Designing a nanobody against a Paenibacillus DUF7662 protein

An arginine stands out on one helix of the target, a DUF7662 domain-containing protein from an unclassified Paenibacillus. Its side chain offers a partner both a positive charge and a long stem to lie against, and it shares the site with leucines, a valine, several acidic residues and a short strand.

Target sequence: MFKFENISRVLQLTDNNQATLKIEHLNELVKEIDPDGFPNSAYDKSWRTWWSNNKSSPKRQCHAWLSVGWQTDVSKSKQGEYITFIRE

Starting nanobody: QVQLVESGGGSVQAGGSLRLSCAASGSISSFVSMGWYRQAPGKQRELVAAIIFDGRTGYADFVKGRFTISRDNAKNTVYLQMNSLKPEDTAVYYCKARKLERGGLLEIPSYWGQGTQVTVSS

Predicted complex (target, then binder):
């Protein structure tokens, strides 16, 4: 079972309305709970879908950031490097 | 900067118990996570147990219900209760914390304690 709750905490601690975070740092946080870290689809050509805000399933990783009021913005993100999160 | 000070290590016979403590210099309720790692001679440092901000816990498979991580936010301390100790648990045990540093471009640095030796004799 993947657990992405450390991402939720990082976003909760952020004072700004935008946060750009290196994917490798987010992966280190996930590995503190699940040693396997992010799947290949977080990095490969499917990365936009993996990081999307689509709530089609309750098990999707996006619930980790959507539940705390944040969204990804893949147009301000770069495959394999960093993901930009935004909130209102 | 976060300072972490471990205590409670020592020597014990197999089957015995020890309780490790890790006192932090700052408020642990503001950390992303805290955990315990261990390193035996000739082996890589490995995760033992972790506790995240909301109190949920995780354990390495080798723990098999013998160890319990807990925390006391008022004392800024995390504990590892180790029961049914085996000789293969002999290692230096390290406390680790992660805290978000402000500034936006950011690192989520790890802070480590100095380690405390646990020795389990057969």
């Amino acid at each position: 079972m993947f657990k992405f709750e450390n991402i939720s905490r990082v976003l909760q601690l952020t004072d700004n309305n935008q946060a750009t975070l290196k994917i490798e740092h987010l992966n280190e946080l996930v590995k503190e709970i699940d040693p396997d870290g992010f799947p290949n689809s977080a990095y490969d050509k499917s990365w936009r879908t993996w990081w999307s805000n689509n709530k089609s399933s309750p098990k999707r990783q996006c619930h980790a950031w959507l539940s705390v009021g944040w969204q990804t913005d893949v147009s301000k993100s770069k495959q394999g490097e960093y993901i930009t999160f935004i909130r209102e | 900067q976060v300072q972490l000070v471990e205590s409670g290590g020592g020597s014990v016979q197999a089957g015995g118990s020890l309780r490790l403590s890790c006192a932090a210099s700052g408020s642990i309720s503001s950390f992303v996570s805290m955990g315990w790692y261990r390193q035996a001679p000739g082996k890589q440092r490995e995760l033992v147990a972790a506790i995240i901000f909301d109190g949920r816990t995780g354990y390495a498979d080798f723990v098999k219900g013998r160890f319990t991580i807990s925390r006391d936010n008022a004392k800024n301390t995390v504990y590892l209760q180790m029961n049914s100790l085996k000789p293969e648990d002999t290692a230096v045990y390290y406390c680790k914390a992660r805290k978000l540093e402000r500034g936006g471009l950011l690192e989520i640095p790890s802070y480590w304690g100095q380690g405390t030796q646990v020795t389990v004799s057969s």

Every structure and every effect on binding described here came from computation, not from an experiment. Each round made one or more mutations in the template, meaning the best design so far, and was judged against it. Mutations always refer to the binder, and residues are numbered sequentially along each chain, not by an antibody scheme.

1. F53→W, in CDR2, left the ranking about where it was. One aromatic side chain replaced another, and neither nanobody could be placed on the target with confidence, so there were no dependable contacts to compare.

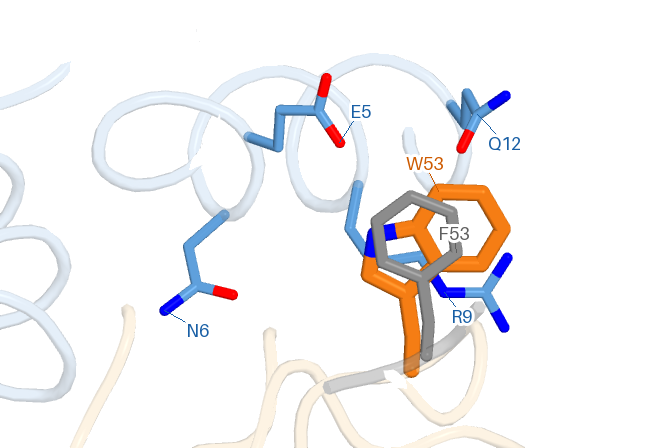
F53→W near target E5, N6, R9 and Q12, with the old side chain in gray, the new one in orange and target residues in blue. Here and below, any dashes link polar atoms that lie close in one sampled model; a bond that most other predictions lack is treated as absent in the text.

2. L100→Y, in CDR3, came out level with the template. Trading a branched hydrocarbon for a ring with a hydroxyl left the binding mode unsettled, and the starting design stayed in place.

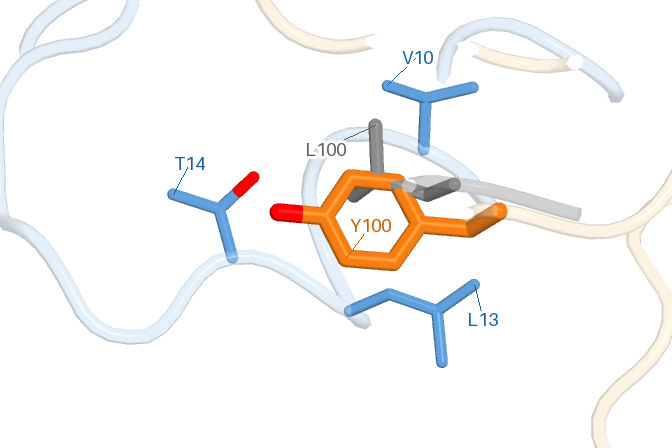
L100→Y beside target V10, L13 and T14.

3. S29→E + A50→E + I52→L ranked lower and was dropped. The set added a negative charge to each of CDR1 and CDR2 and reshaped a hydrophobic CDR2 side chain. With no reliable model of either complex, contacts could not explain the decline.

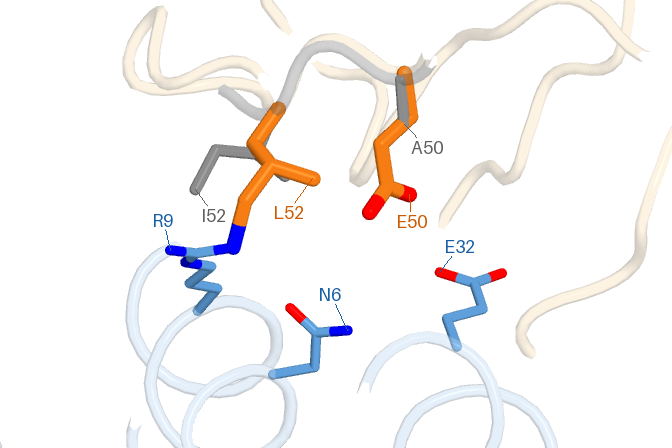
I52→L and A50→E near target N6, R9 and E32, with the old binder laid onto the new pose.

4. R56→S, in CDR2, made no real difference to the prediction and was not kept. A small polar residue replaced a long, positively charged one, and the nanobody's position on the target remained uncertain.

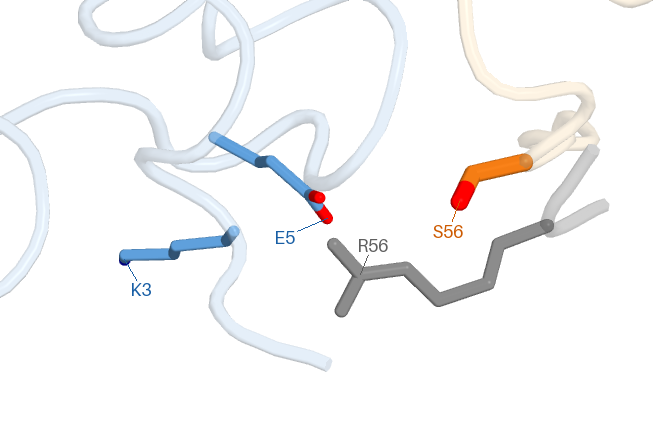
R56→S with target K3 and E5.

5. F53→Y + E107→D ranked about the same as the template, which stayed unchanged. Adding a hydroxyl to the CDR2 ring while shortening an acidic CDR3 side chain did not produce a well-defined complex.

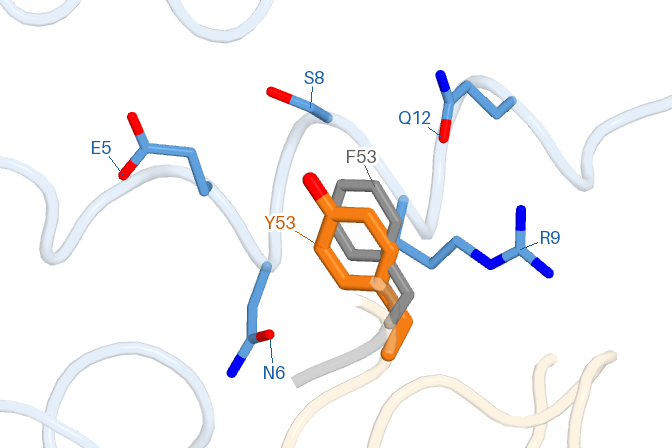
F53→Y among target E5, N6, S8, R9 and Q12.

6. R56→V came out ahead in the prediction and became the template. The nanobody now took up a definite position, with V56 resting against target M1 and R9. The old arginine may have been repelled by target R9, but serine had also removed that charge without benefit. The likelier reading was that this spot needed a nonpolar surface to meet the methionine and the arginine's stem.

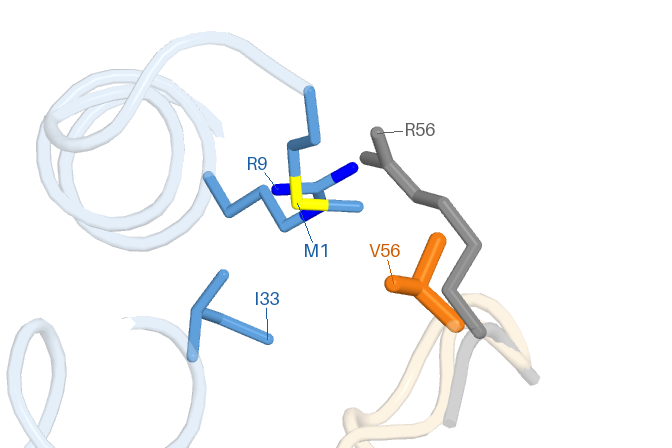
R56→V near target M1, R9 and I33, with the old binder superimposed on the new pose.

7. I108→L, in CDR3, ranked higher and was carried forward. Both isomers nestled against target V10, L21 and H25, but with leucine the binder's backbone also formed a hydrogen bond to that histidine. Moving the side chain's branch point may have let the loop settle into a better position.

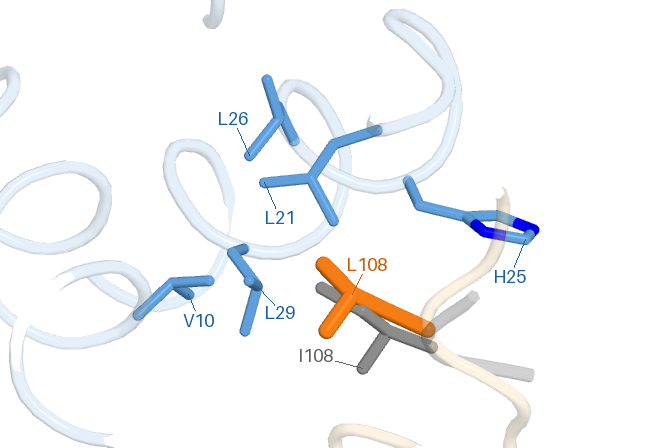
I108→L surrounded by target V10, L21, H25, L26 and L29.

8. F53→Y + R98→F + E107→L was expected to be a stronger binder, and all three mutations were kept. Y53 preserved the ring's contacts with target R9 and L13 and added a hydrogen bond to the backbone of R9. In CDR3, F98 gave up a salt bridge to target E28 but extended the packing from E28 and L29 to E32. Binder K96 took over the pairing with E28, and framework Y37 bonded to target E32. Position 107 stayed marginal, grazing target T20 and L21 instead of K22 and H25. No single mutation could be credited, though the round showed how one residue can take over another's salt bridge.

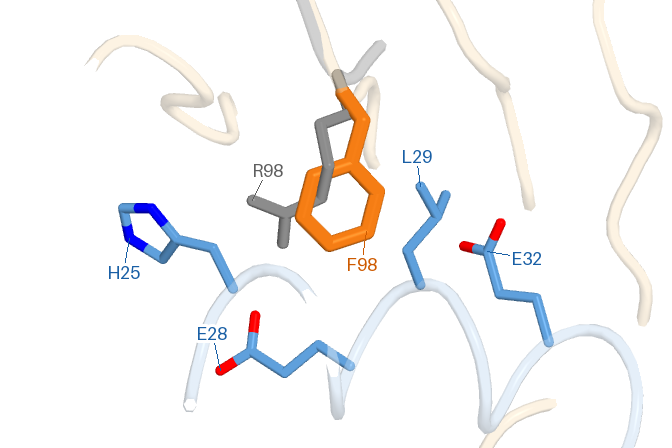
R98→F facing target H25, E28, L29 and E32.

9. D54→Y, in CDR2, ranked far lower and was discarded. The aspartate had lain against target R9 and formed a salt bridge with it, whereas tyrosine found no lasting contact. Binder I52 and V56 also lost their packing against R9, and Y53 its hydrogen bond. The charge pair thus appeared to organize much of CDR2 around the arginine.

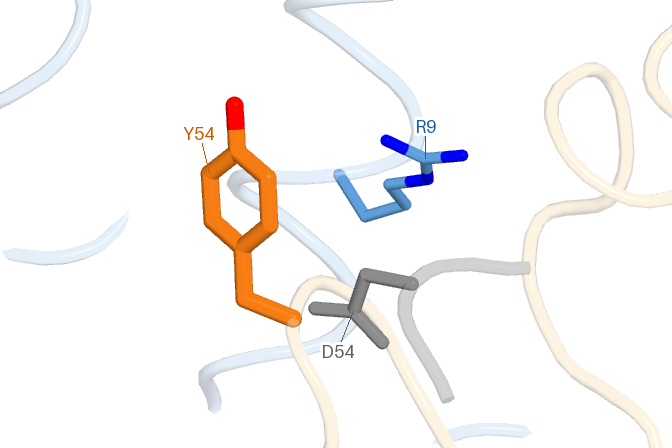
D54→Y next to target R9.

10. Y53→I came out behind in the prediction, so tyrosine stayed. Isoleucine still touched target R9 and L13, but the hydrogen bond to the R9 backbone disappeared, as did binder V56's contact with that arginine. Hydrophobic bulk alone seemed a poor substitute for a flat ring tipped with a hydroxyl.

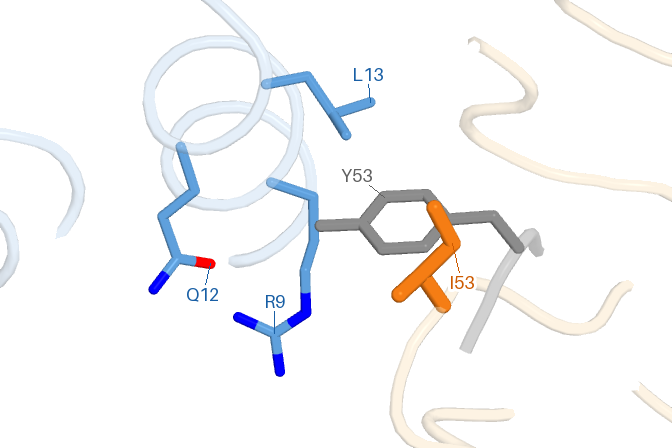
Y53→I with target R9, Q12 and L13.

11. I52→H + D54→E + G104→K was expected to be a weaker binder and was set aside. H52 met target N6 in place of R9 and I33. E54 lost the salt bridge and only brushed target Q12, and binder Y53 lost its bond to the R9 backbone. Position 104, in CDR3, made no consistent contact before or after. The mutations were not separated, but the lost bridge suggested that length mattered at position 54 as well as charge.

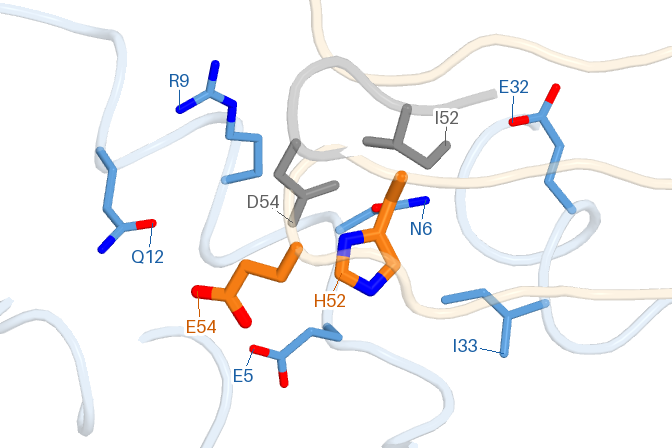
I52→H and D54→E among target E5, N6, R9, Q12, E32 and I33.

12. Y53→R fell far behind in the prediction and was rejected. The new arginine had no stable hold on the target, where tyrosine had engaged R9 and L13. Binder D54 and V56 stopped packing against target R9, and the salt bridge from binder K96 to target E28 broke. Placing a positive charge beside R9 plausibly did more harm than removing the ring alone.

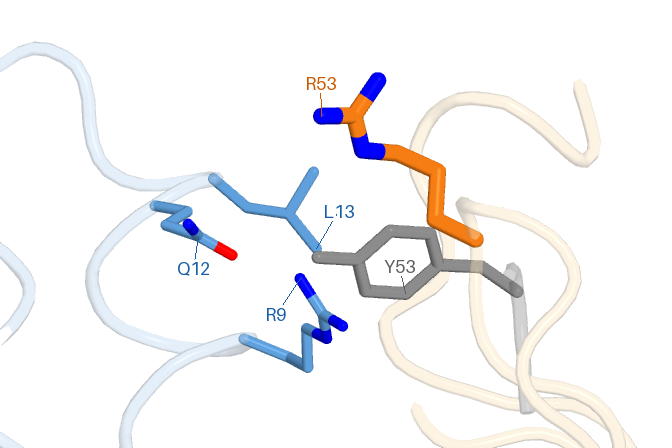
Y53→R near target R9, Q12 and L13.

13. I52→T ranked higher and entered the template. The smaller, more polar threonine stayed against target R9 but no longer reached I33. Binder Y53 switched its hydrogen bond from the R9 backbone to target Q12, and binder L106 parted from target L21. These contacts did not clearly explain the gain, although a compact polar residue may have suited the charged surroundings.

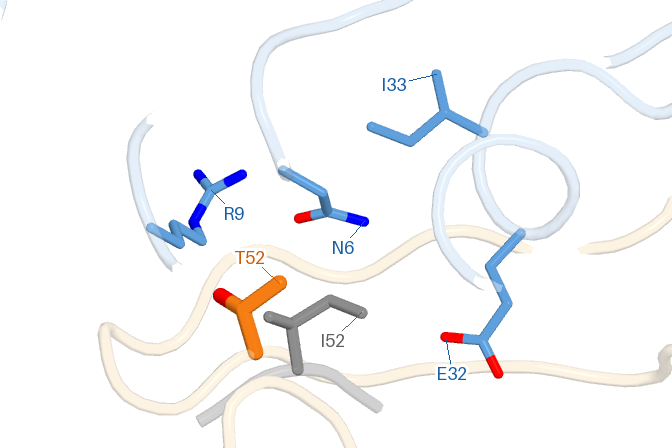
I52→T beside target N6, R9, E32 and I33.

14. T52→W ranked lower, and threonine was retained. Tryptophan reached beyond target R9 to M1, N6, E32 and I33, and hydrogen-bonded to E32. However, binder Y37 lost its own bond to E32, V56 left target R9, and D54 came close to the like-charged target E5. The bulky ring probably won its contacts by displacing its neighbours from better ones.

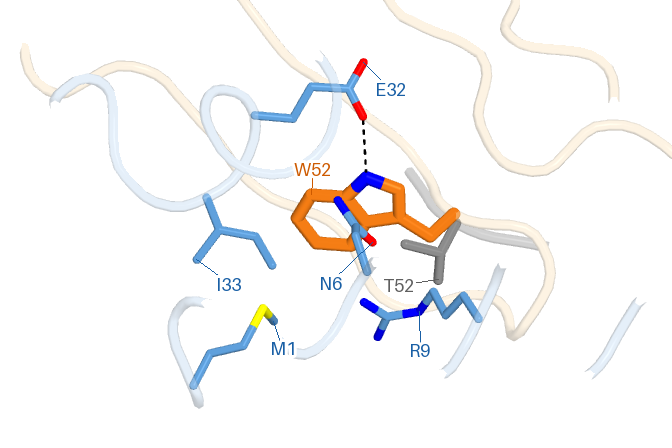
T52→W among target M1, N6, R9, E32 and I33.

15. V56→Y + R102→Q was expected to be a stronger binder and became the template. Y56 covered target M1 as well as R9, whereas valine by then touched only R9. In CDR3, Q102 exchanged a salt bridge with target D15 for hydrogen bonds to the backbone of L13 and D15 and packing against T14 and D15. Binder Y53 returned from target Q12 to the R9 backbone and binder L106 regained target L21, while binder V32 and L108 lost target L13 and V10, respectively. The broader ring, the close-fitting amide or both could have supplied the gain.

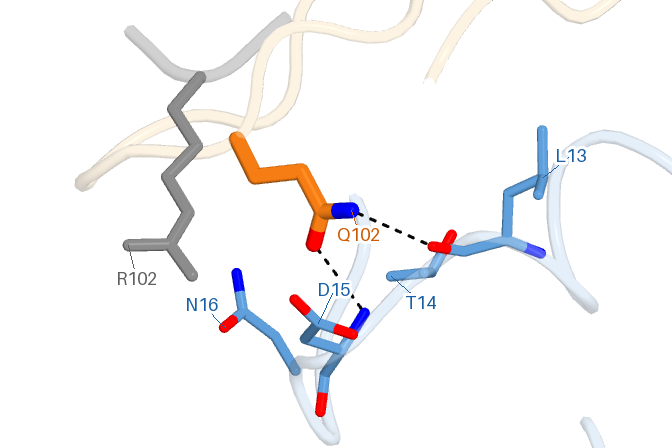
R102→Q alongside target L13, T14, D15 and N16.

16. L106→N + L108→I + S110→E, all in CDR3, came out ahead in the prediction and was adopted. N106 gave up packing with target T14 and A19, kept L21, and formed a backbone-to-backbone hydrogen bond with target T20. I108, the original residue, retained the bond to target H25 and met V10 and L21 instead of L29, so that bond did not require leucine. Binder L105 and L107 settled against target L21 and K22, and Q102 gained a further bond to target D15. Closer pairing with the target's strand may have outweighed an apparent cost: E110 put a negative charge near target E28, which serine had only skimmed, and binder K96 lost its salt bridge there.

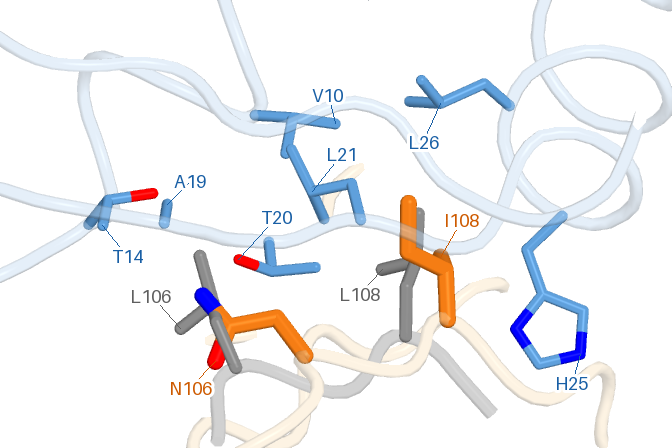
L108→I and L106→N with target V10, T14, A19, T20, L21, H25 and L26.

17. Y56→L + N106→G + L107→A ranked far lower, leaving the template as it was. L56 still contacted target M1 and R9. G106 kept the backbone bond to target T20 but lost L21, as did binder L105. A107 only grazed target L21 and H25, where leucine had lain against K22 and H25. The backbone bond seemed insufficient without side chains around it, though glycine's flexibility and the missing ring at position 56 may also have contributed.

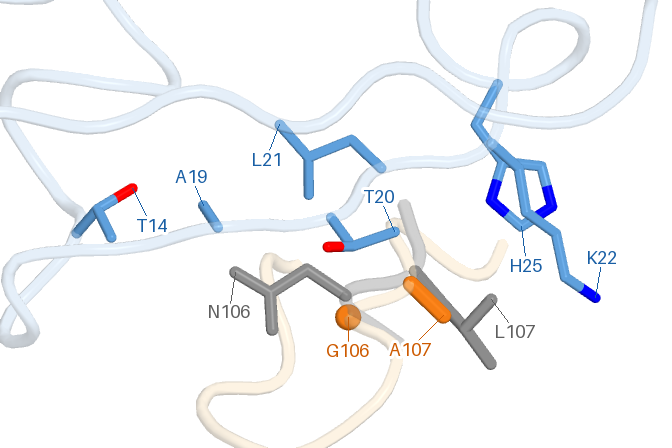
N106→G and L107→A near target T14, A19, T20, L21, K22 and H25.

18. S30→T + Y53→I + L107→N was expected to be a much weaker binder and was not kept. Position 30, in CDR1, remained at the fringe of target L13. I53 still touched target R9 but lost both L13 and the hydrogen bond, and binder Y56 came away from R9. N107 held target H25 but not K22. Y53→I had already been unfavorable alone and probably explained part of the drop, with the loss of a hydrophobic residue at 107 perhaps adding to it.

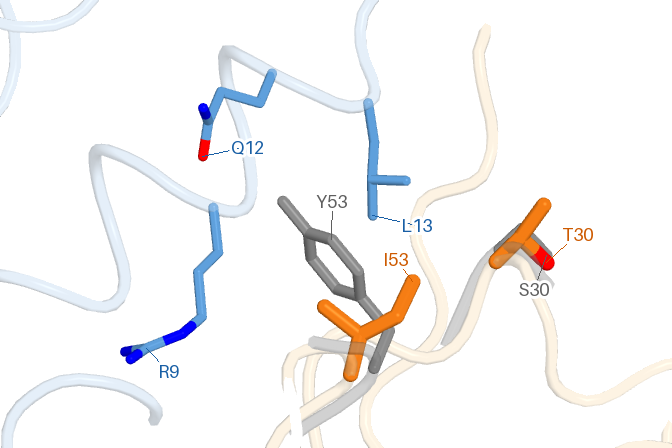
Y53→I and S30→T beside target R9, Q12 and L13.

The best design overall was the template from round 16, which ranked far higher than the start and had a confidently predicted interface. Relative to the starting nanobody, it carried I52→T + F53→Y + R56→Y + R98→F + R102→Q + L106→N + E107→L + S110→E.

Final nanobody: QVQLVESGGGSVQAGGSLRLSCAASGSISSFVSMGWYRQAPGKQRELVAAITYDGYTGYADFVKGRFTISRDNAKNTVYLQMNSLKPEDTAVYYCKAFKLEQGGLNLIPEYWGQGTQVTVSS

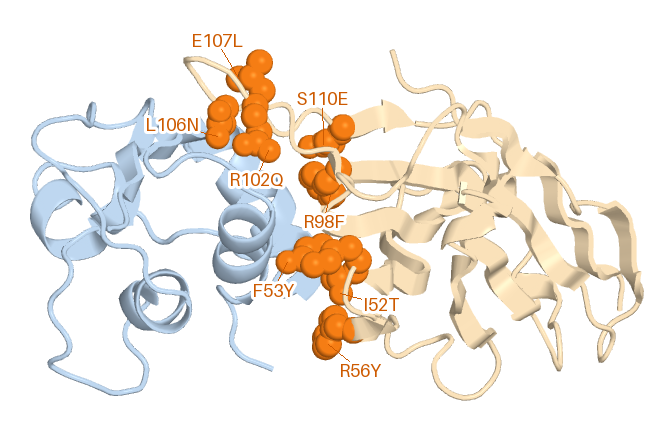
The whole final complex, with the target in pale blue, the binder in pale orange and side chains that differ from the start as orange spheres.

Above all, the predictions favored a CDR2 that enclosed target R9. That meant a small threonine at 52, a tyrosine at 53 to cover target L13 and bond to the R9 backbone, an aspartate at 54 for the salt bridge, and an uncharged side chain with nonpolar surface at 56 to meet target M1 and R9.

In CDR3, the favored design combined backbone hydrogen bonds with hydrophobic packing, although most of these residues were tested only in groups. Binder L105, N106 and L107 ran along the target's T20 to K22 strand, and a branched hydrophobic residue at 108 sat among target V10, L21 and H25. A neutral amide at 102 held the target backbone at L13 and D15, and an aromatic ring at 98 lay across target E28, L29 and E32. Outside that loop, the hydroxyl-bearing binder residues S33 and Y37 bonded to target E32.

The predictions disfavored replacing the aspartate at 54, putting a positive or purely aliphatic side chain at 53, and crowding position 52 with a large ring. Combinations that trimmed the side chains at 106 and 107, or made 107 polar, also fared poorly. Extra contacts at one position were no guarantee of a better prediction when they came at the expense of the network around target R9.